Tuning a nanobody against a whitefly protein

A lone tryptophan, set in a strand, marks a glutamate-rich site on the phosphatidylethanolamine-binding protein of Bemisia tabaci. That protein is our target, and the binder is a 119-residue nanobody. Every structure and effect described here comes from a computer model's assessment of the interface, not from measurement.

Target sequence: MGTHFLTALPSILNFRHLCIILVVLNQIFSTLSHTGDDILQFKLQTSNIVPLIIPIMPQHELSIVYKHTTVKCGNKINGYEMMEAPVEVTWPAKDDFYYTLFMIGPDSRVREQPIDRNWLHWLVTNIKGNDVGNGDEIAEYCGSLAGYEIGLHRLIYVAFENPSGKKVKLDLKRIDEEAPYEKRTKFDLLNFTKQYGMHKPVAANFAVLDLEFRLPGQ

Starting binder: QVQLQESGGGLVQSGGSLRLSCAASRNIFPRHSSGWYRQAPGNQRELVASISSFGLKYYVDSVKGRFTISRDIAENTVYLQMNSLNPEDTAVYYCKGREHEGLILVPYWGKGTQVTVSS

Co-folded model of the target and the binder:
Amino acid sequence: MGTHFLTALPSILNFRHLCIILVVLNQIFSTLSHTGDDILQFKLQTSNIVPLIIPIMPQHELSIVYKHTTVKCGNKINGYEMMEAPVEVTWPAKDDFYYTLFMIGPDSRVREQPIDRNWLHWLVTNIKGNDVGNGDEIAEYCGSLAGYEIGLHRLIYVAFENPSGKKVKLDLKRIDEEAPYEKRTKFDLLNFTKQYGMHKPVAANFAVLDLEFRLPGQ
Amino acid sequence: QVQLQESGGGLVQSGGSLRLSCAASRNIFPRHSSGWYRQAPGNQRELVASISSFGLKYYVDSVKGRFTISRDIAENTVYLQMNSLNPEDTAVYYCKGREHEGLILVPYWGKGTQVTVSS
Repeated sequence: MGTHFLTALPSILNFRHLCIILVVLNQIFSTLSHTGDDILQFKLQTSNIVPLIIPIMPQHELSIVYKHTTVKCGNKINGYEMMEAPVEVTWPAKDDFYYTLFMIGPDSRVREQPIDRNWLHWLVTNIKGNDVGNGDEIAEYCGSLAGYEIGLHRLIYVAFENPSGKKVKLDLKRIDEEAPYEKRTKFDLLNFTKQYGMHKPVAANFAVLDLEFRLPGQ
Repeated sequence: QVQLQESGGGLVQSGGSLRLSCAASRNIFPRHSSGWYRQAPGNQRELVASISSFGLKYYVDSVKGRFTISRDIAENTVYLQMNSLNPEDTAVYYCKGREHEGLILVPYWGKGTQVTVSS
């Protein structure tokens, strides 16, 4: 007879209470981990970015601030928010080291069949320390949506340390903002970084371009 | 609509210097790349120098070390300082800027300014 009360007690403390407890514990854990880095690394892994697109987990968050939004580990953005280059790009850089910054879209044209992976939005090499403006811009920032059909598309930002922290010479013809679409398609980040000895992604971030409805003039 | 107005062209002797200016009717230069192109008779228009929204500069090989692109954001103006000019630099020089019309990036051209370098 006492087992009937114990059976009813588990039903009262059932799946709904456990789900609430797990949600609360997950929120407390996220807060106490004091890590944009931990949240970043979890999101990079669960969004299939590391190791499939970026080969090694970066240790730091890449700060990407646009005029009207900030990139925050997979937040949705629209075409108007990314039309112009970010107003701030920073990471924990060593002052006397050189870095290479990439912005790529691996889901060109659609995520389910990414025939034009990766779409190269931006490439700046030989950045000394944390000052993108002192680098060599090989692919000018392009906020064009030309590489994407309707759907959700990841936009990945990653800074690599140059080999030995020194300048490199890239054998890639410059791509200006108006370059034909095809110049930016099928950029193979993995092979490119291996070719130039860029083995250490130091910082990354990502957003999700949301094209679930079309804006006028698309 | 964006209007671009070039100035500063003219006739100069070989070895001389000129400074071109391109004034824009709107503040477009910090938002997108802009630059200078030139066209000699019988040739296609070619890039000379560009400056990106972040201020990153690019020069074609034939002008590296002789030409300097710069801008004054407050005055909505892009400049081309041309030093050590030679007759092969003779061309009409065009300013190009860019601005979004909705989500489409639209190029804007100035009317051009003649640069003539005599031997």

Numbering runs sequentially along each chain, without an antibody scheme. Each step makes substitutions in the incumbent, the best binder so far, within its binding loops CDR1, CDR2 and CDR3.

1. Problem: Binder Ser52 in CDR2 grazes target Glu137, while Leu103 in CDR3 rests against target Tyr80, Met83, Leu215 and Gln218. Does changing serine 52 to leucine and leucine 103 to asparagine retain, exceed or fall short of the starting design's binding? Solution: It is predicted to fall far short. No reliable bound arrangement emerges. Crowding at 52 or lost hydrophobic contact at 103 could be responsible.

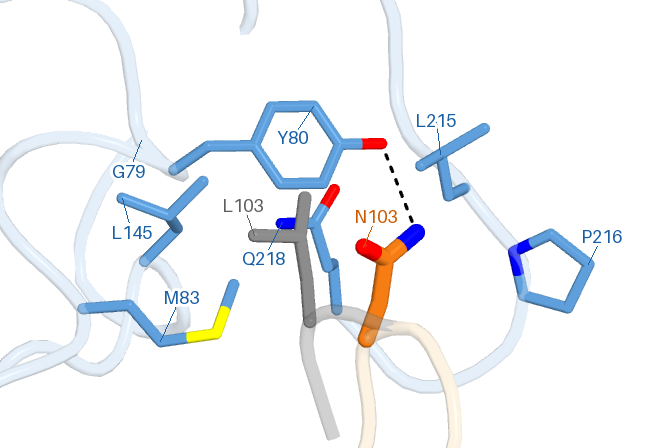
Leucine 103 (gray) to asparagine (orange), with target residues in blue, including Tyr80, Met83 and Leu215. Throughout, dashed lines are the polar contacts of just the one model drawn; the text follows the consensus of the predictions, so the two can differ.

2. Problem: Binder Ser33 in CDR1 hydrogen-bonds to target Glu140 and Glu177. In CDR3, Gly102 brushes target Tyr80 and Met83, and Leu105 leans on target Glu177. What happens with serine 33 to asparagine, glycine 102 to asparagine and leucine 105 to phenylalanine? Solution: Predicted binding stays about level, so the incumbent remains. Asn33 bonds only to target Glu140, Asn102 skims target Tyr80, and Phe105 finds no steady partner. Gains elsewhere, including a salt bridge from binder Arg98 to target Glu177, may offset the losses.

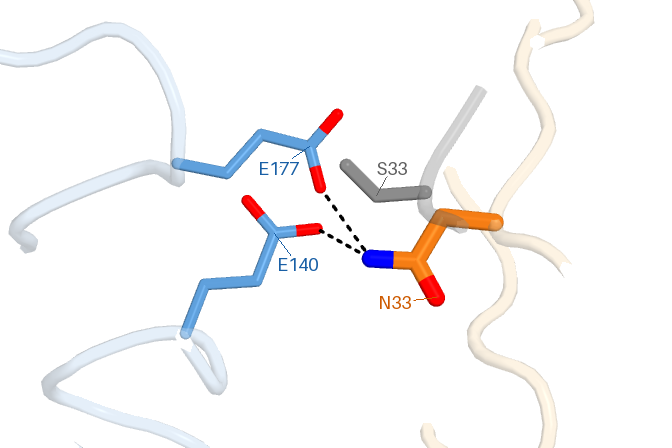
Serine 33 to asparagine, beside target Glu140 and Glu177.

3. Problem: Pro107 in CDR3 only just reaches target Glu178. Is proline 107 to isoleucine an upgrade? Solution: No, it is modelled as a sideways move and is set aside. Ile107 settles against Glu178 and binder Arg98 pairs with target Glu140, but binder Ser33 loses its hydrogen bonds to target Glu177, apparently an even trade.

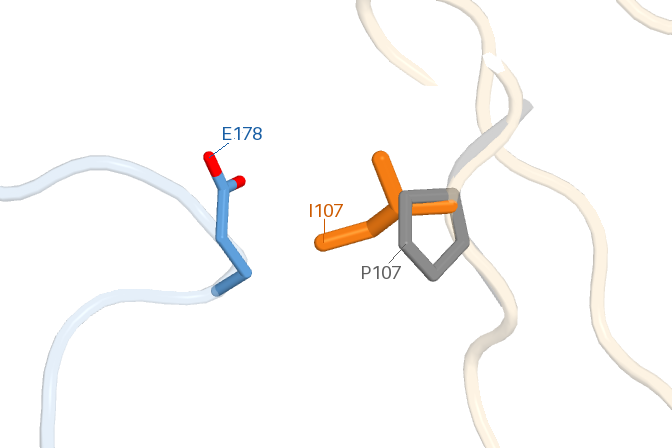
Proline 107 to isoleucine, beside target Glu178.

4. Problem: Binder Leu103 lies on the target's Tyr80 and Met83 patch, and binder Leu105 on target Glu177. Does changing leucine 103 to tyrosine and leucine 105 to phenylalanine match, beat or trail the incumbent? Solution: It trails in predicted binding and is dropped. Both rings keep the leucines' partners, but binder His32 and the Ser33 backbone lose hydrogen bonds to target Glu177. The added bulk may disturb CDR1.

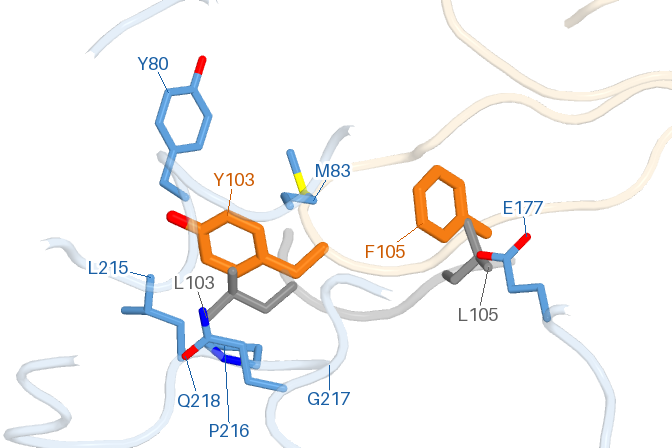
Leucine 103 to tyrosine and leucine 105 to phenylalanine, near target Tyr80, Met83 and Glu177.

5. Problem: Phe54 in CDR2 nestles among target Ala85, Pro86, Trp122 and Val132. In CDR3, His100 touches target Met83 and Pro107 grazes target Glu178. What follows from phenylalanine 54 to glutamate, histidine 100 to tryptophan and proline 107 to tyrosine? Solution: Binding is expected to deteriorate sharply, and the incumbent stands. The binder cannot be placed with confidence. A charge in a hydrophobic patch is a plausible cause, though the larger CDR3 rings may contribute.

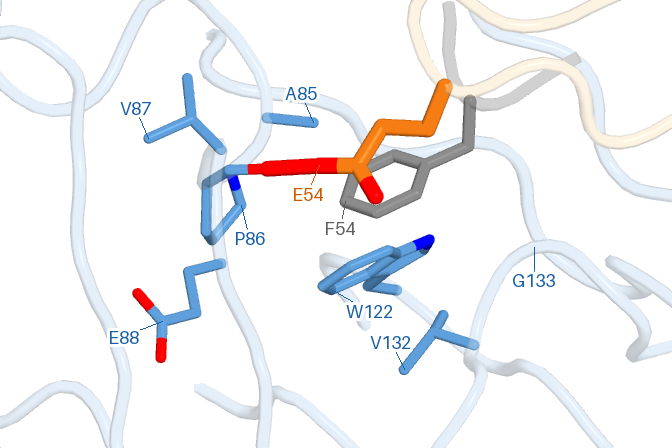
Phenylalanine 54 to glutamate, near target Pro86, Trp122 and Val132.

6. Problem: Binder Phe54 still sits against target Trp122, and binder Pro107 beside target Glu178. Is phenylalanine 54 to leucine with proline 107 to aspartate an upgrade? Solution: No, it is a large predicted downgrade and is discarded. There is no trustworthy complex to inspect. Asp107 might repel Glu178, so this pair cannot tell us whether leucine suits position 54.

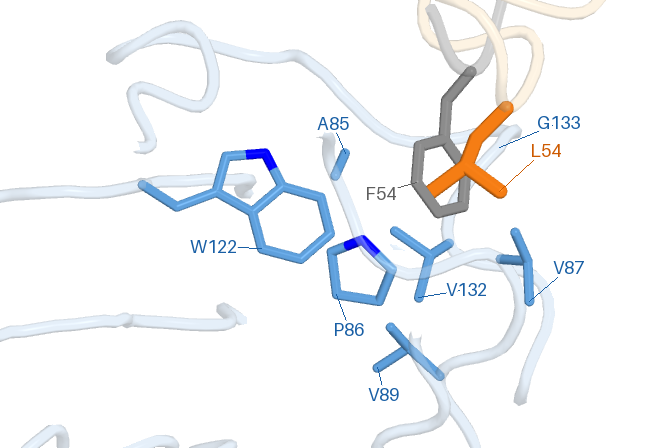
Phenylalanine 54 to leucine, near target Pro86, Val87, Trp122 and Val132.

7. Problem: Lys96 in CDR3 forms a salt bridge with target Glu178. Does lysine 96 to asparagine retain, exceed or fall short of the incumbent's binding? Solution: It falls far short in the prediction and is rejected. No convincing bound position remains. This substitution stands alone, which suggests that the charge pair, beyond the ability of a short neutral amide, anchors the interface.

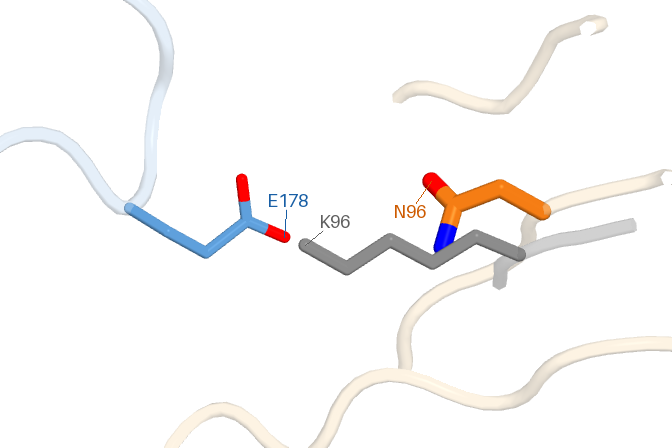
Lysine 96 to asparagine, beside target Glu178.

8. Problem: Binder Ser52 makes only glancing contact with target Glu137. What happens with serine 52 to alanine? Solution: Predicted binding improves, and this becomes the incumbent. Ala52 lightly touches target Glu137 and Glu140. Binder His32 gains contact with target Glu84, and binder Phe54 trades target Ala85 for Val87. Shedding an underused hydroxyl while staying small may help the loops settle.

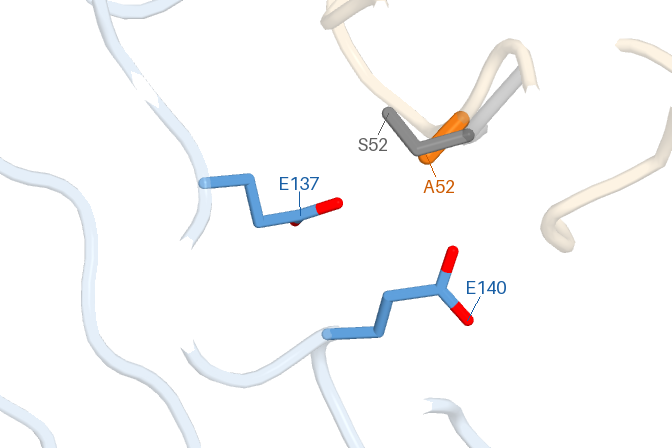
Serine 52 to alanine, beside target Glu137 and Glu140.

9. Problem: Binder Leu103 now rests on target Tyr80 and Leu215. Is leucine 103 to isoleucine an upgrade? Solution: No, it is computed to be a sideways move, so leucine stays. Ile103 keeps those partners and adds target Met83 and Pro216. Similar size and hydrophobicity seem to serve about equally well.

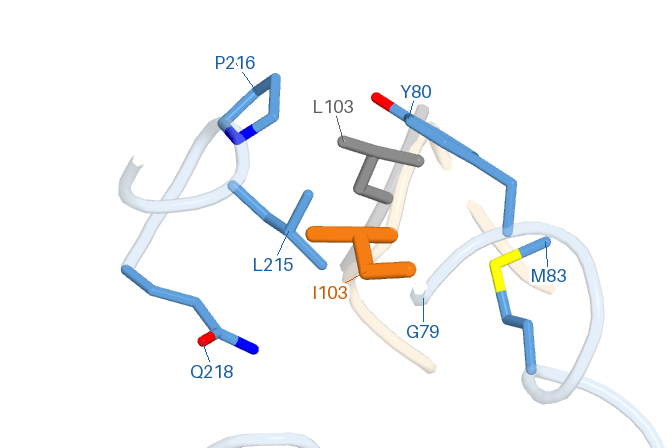
Leucine 103 to isoleucine, near target Tyr80, Met83, Leu215 and Pro216.

10. Problem: Leu56 in CDR2 lies across target Val124, Val132, Gly133, Gly135 and Glu137. Does leucine 56 to asparagine match, exceed or trail the incumbent? Solution: It exceeds it in predicted binding and is carried forward. Asn56 hydrogen-bonds to the target backbone at Val132, Gly133 and Gly135, and its own backbone also bonds with Gly133. The glycines probably leave the main chain accessible to an amide, which can both donate and accept hydrogen bonds.

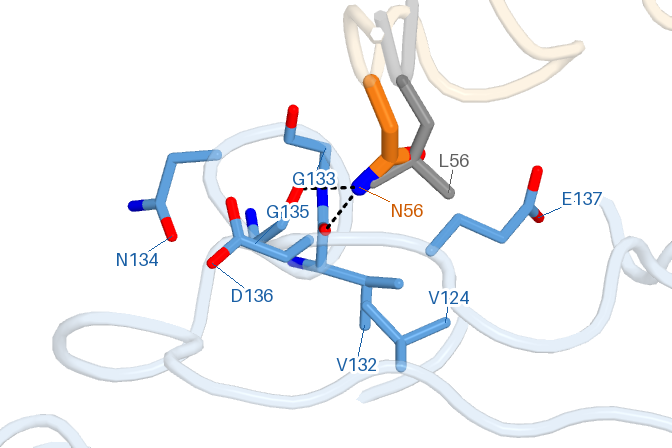
Leucine 56 to asparagine, along target Val132 through Glu137.

11. Problem: Binder Phe54 contacts the target's Trp122 patch, binder Asn56 holds the target backbone, and binder Pro107 skims target Glu178. What happens with phenylalanine 54 to asparagine, asparagine 56 to aspartate and proline 107 to valine? Solution: Modelled binding deteriorates, and the incumbent stays. The binder shifts, with Asn54 bonding to the backbone of target Pro86 and Val107 leaning on Glu178. Asp56 touches target Gly133 without the former hydrogen bonds. Losing the amide donor, the hydrophobic ring or both may explain the decline.

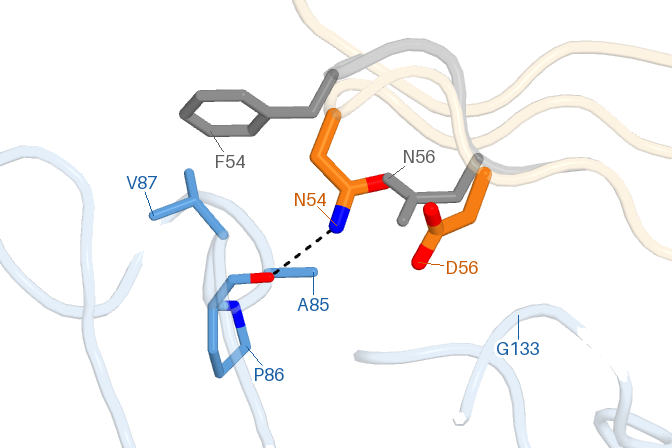
Phenylalanine 54 to asparagine and asparagine 56 to aspartate, near target Pro86 and Gly133, with the old binder overlaid on the new pose.

12. Problem: Binder Ser33 hydrogen-bonds to target Glu140 and Glu177. Is serine 33 to lysine an upgrade? Solution: No, it is a predicted downgrade and is not kept. Lys33 forms a salt bridge with Glu140 but approaches the target's positive Arg174. Hydrogen bonds vanish between binder Ser50 and Arg174, and between binder His32 and Glu177. Repulsion and bulk likely outweigh the new pairing.

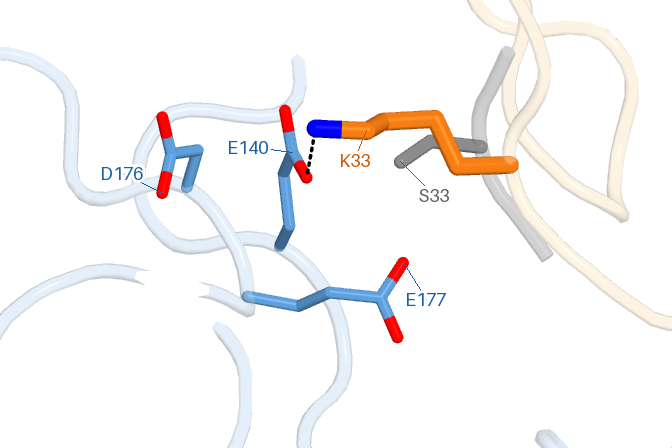
Serine 33 to lysine, near target Glu140, Asp176 and Glu177.

13. Problem: Binder Phe54 sits among target Pro86, Val87, Trp122 and Val132. Does phenylalanine 54 to glutamate alone retain, exceed or fall short of the incumbent's binding? Solution: It is computed to fall far short and is dropped. No dependable complex forms, probably because this nonpolar patch cannot repay the cost of stripping water from a carboxylate.

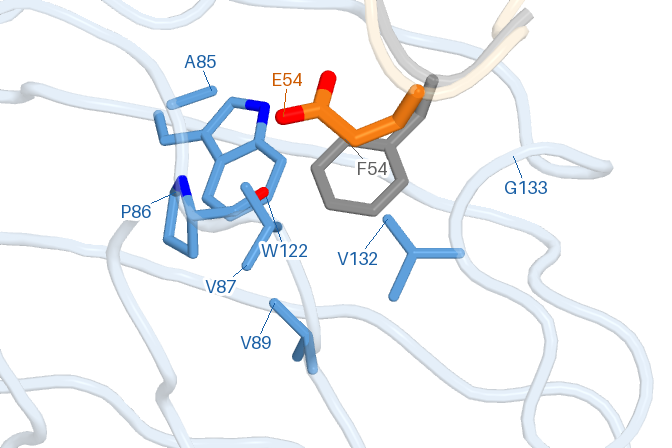
Phenylalanine 54 to glutamate, among target Pro86, Val87, Trp122 and Val132.

14. Problem: Binder Phe54 has the same nonpolar neighbours around target Trp122. What happens with phenylalanine 54 to tyrosine? Solution: Predicted binding stays roughly level, leaving the incumbent in place. Tyr54 lies against target Ala85, Pro86, Trp122 and Val132 and hydrogen-bonds to the Pro86 backbone. That bond may just cover the cost of burying a hydroxyl.

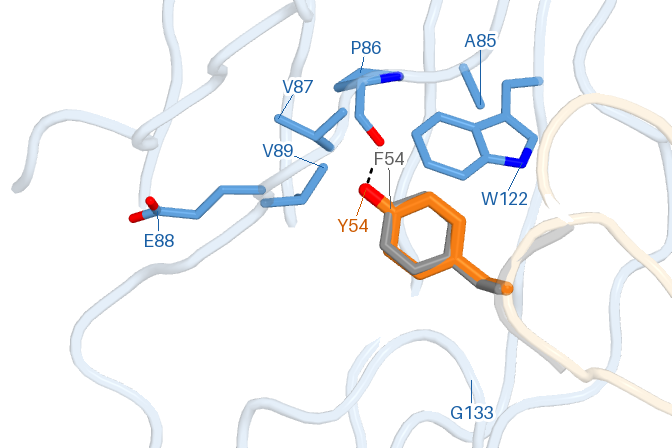
Phenylalanine 54 to tyrosine, near target Ala85, Pro86 and Trp122.

15. Problem: Binder Phe54 covers the target's Trp122 patch, and binder His100 leans on target Met83. Is phenylalanine 54 to leucine with histidine 100 to asparagine an upgrade? Solution: Yes, it is a predicted upgrade, and both are kept. Leu54 contacts target Trp122 and Val132, Asn100 stays on Met83, and binder His32 and Leu103 pick up target Glu84 and Gly79, respectively. Smaller side chains may ease the fit, but neither earns the credit alone. This points toward Asp107 as the trouble in step 6, although the surrounding design differed.

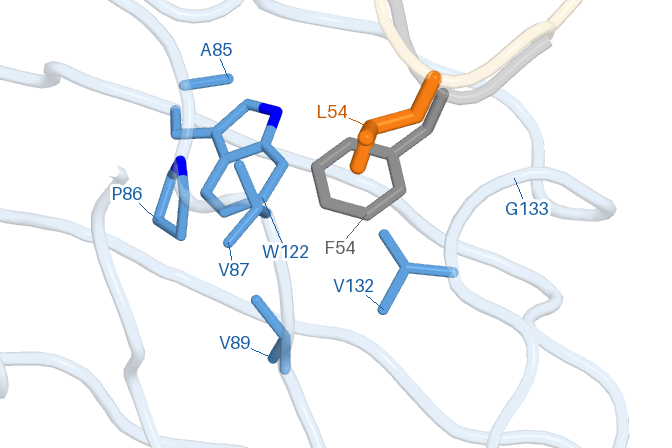
Phenylalanine 54 to leucine, near target Val87, Trp122 and Val132.

16. Problem: Binder Ser33 bonds to target Glu140 and Glu177. In CDR3, Arg98 lies against target Glu177 and forms a salt bridge with target Glu178, while Glu101 has no steady partner. Does changing serine 33 to threonine, arginine 98 to lysine and glutamate 101 to valine match, exceed or trail the incumbent? Solution: It exceeds it in predicted binding and takes its place. Thr33 rests on Glu140 without serine's hydrogen bonds, Lys98 forms salt bridges with both Glu177 and Glu178, and Val101 makes no lasting contact. Better charge pairing and less negative charge near an acidic surface may both help, but the contributions cannot be separated.

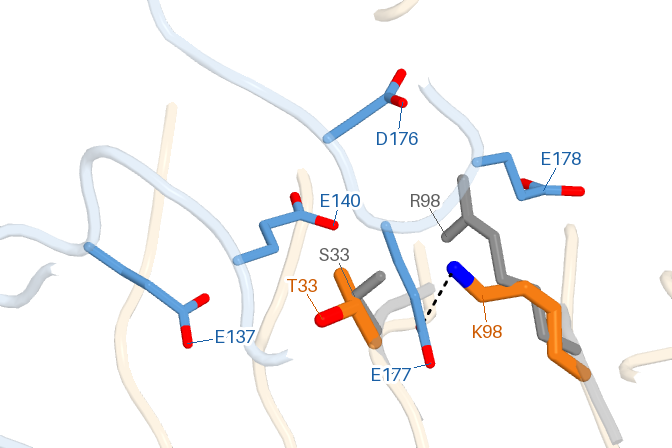
Arginine 98 to lysine and serine 33 to threonine, near target Glu140, Glu177 and Glu178.

The best design overall comes from step 16 and is predicted to bind far better than the start, with a confidently modelled interface. Its new residues are Thr33, Ala52, Leu54, Asn56, Lys98, Asn100 and Val101.

Final binder: QVQLQESGGGLVQSGGSLRLSCAASRNIFPRHTSGWYRQAPGNQRELVASIASLGNKYYVDSVKGRFTISRDIAENTVYLQMNSLNPEDTAVYYCKGKENVGLILVPYWGKGTQVTVSS

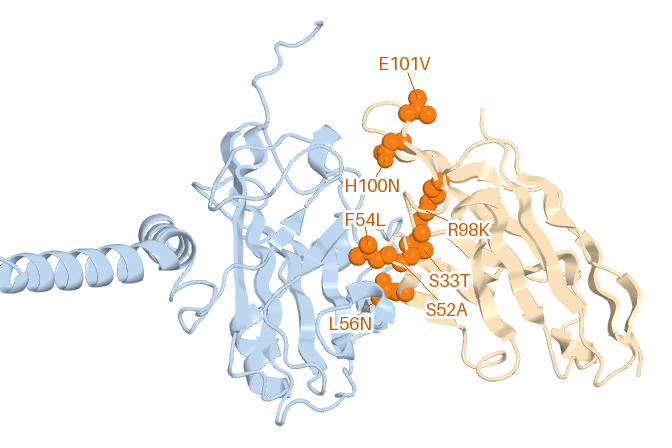
The final complex, with the target pale blue, the binder pale orange and side chains that differ from the start as orange spheres.

What does this target want from a binder? The predictions favor positive charge aimed at target Glu177 and Glu178, supplied by binder Lys96 and Lys98. In CDR2, they favor leucine or an aromatic ring at 54 against target Trp122 and Val132, a small alanine at 52, and asparagine at 56 to bond with the target backbone around Gly133. Leucine or isoleucine at binder position 103 suits target Tyr80. Binder Ser50 and Tyr58, never varied, hold target Arg174, while binder His32 meets target Glu84 and Glu177.

The predictions disfavor giving up the binder's Lys96, placing glutamate at 54, or putting lysine at 33 near target Arg174, where the best design has a compact threonine. Leucine at 52, asparagine at 54, aspartate at 56 or 107, tryptophan at 100, asparagine or tyrosine at 103, and tyrosine at 107 also merit caution, though each appears only in combination with other substitutions.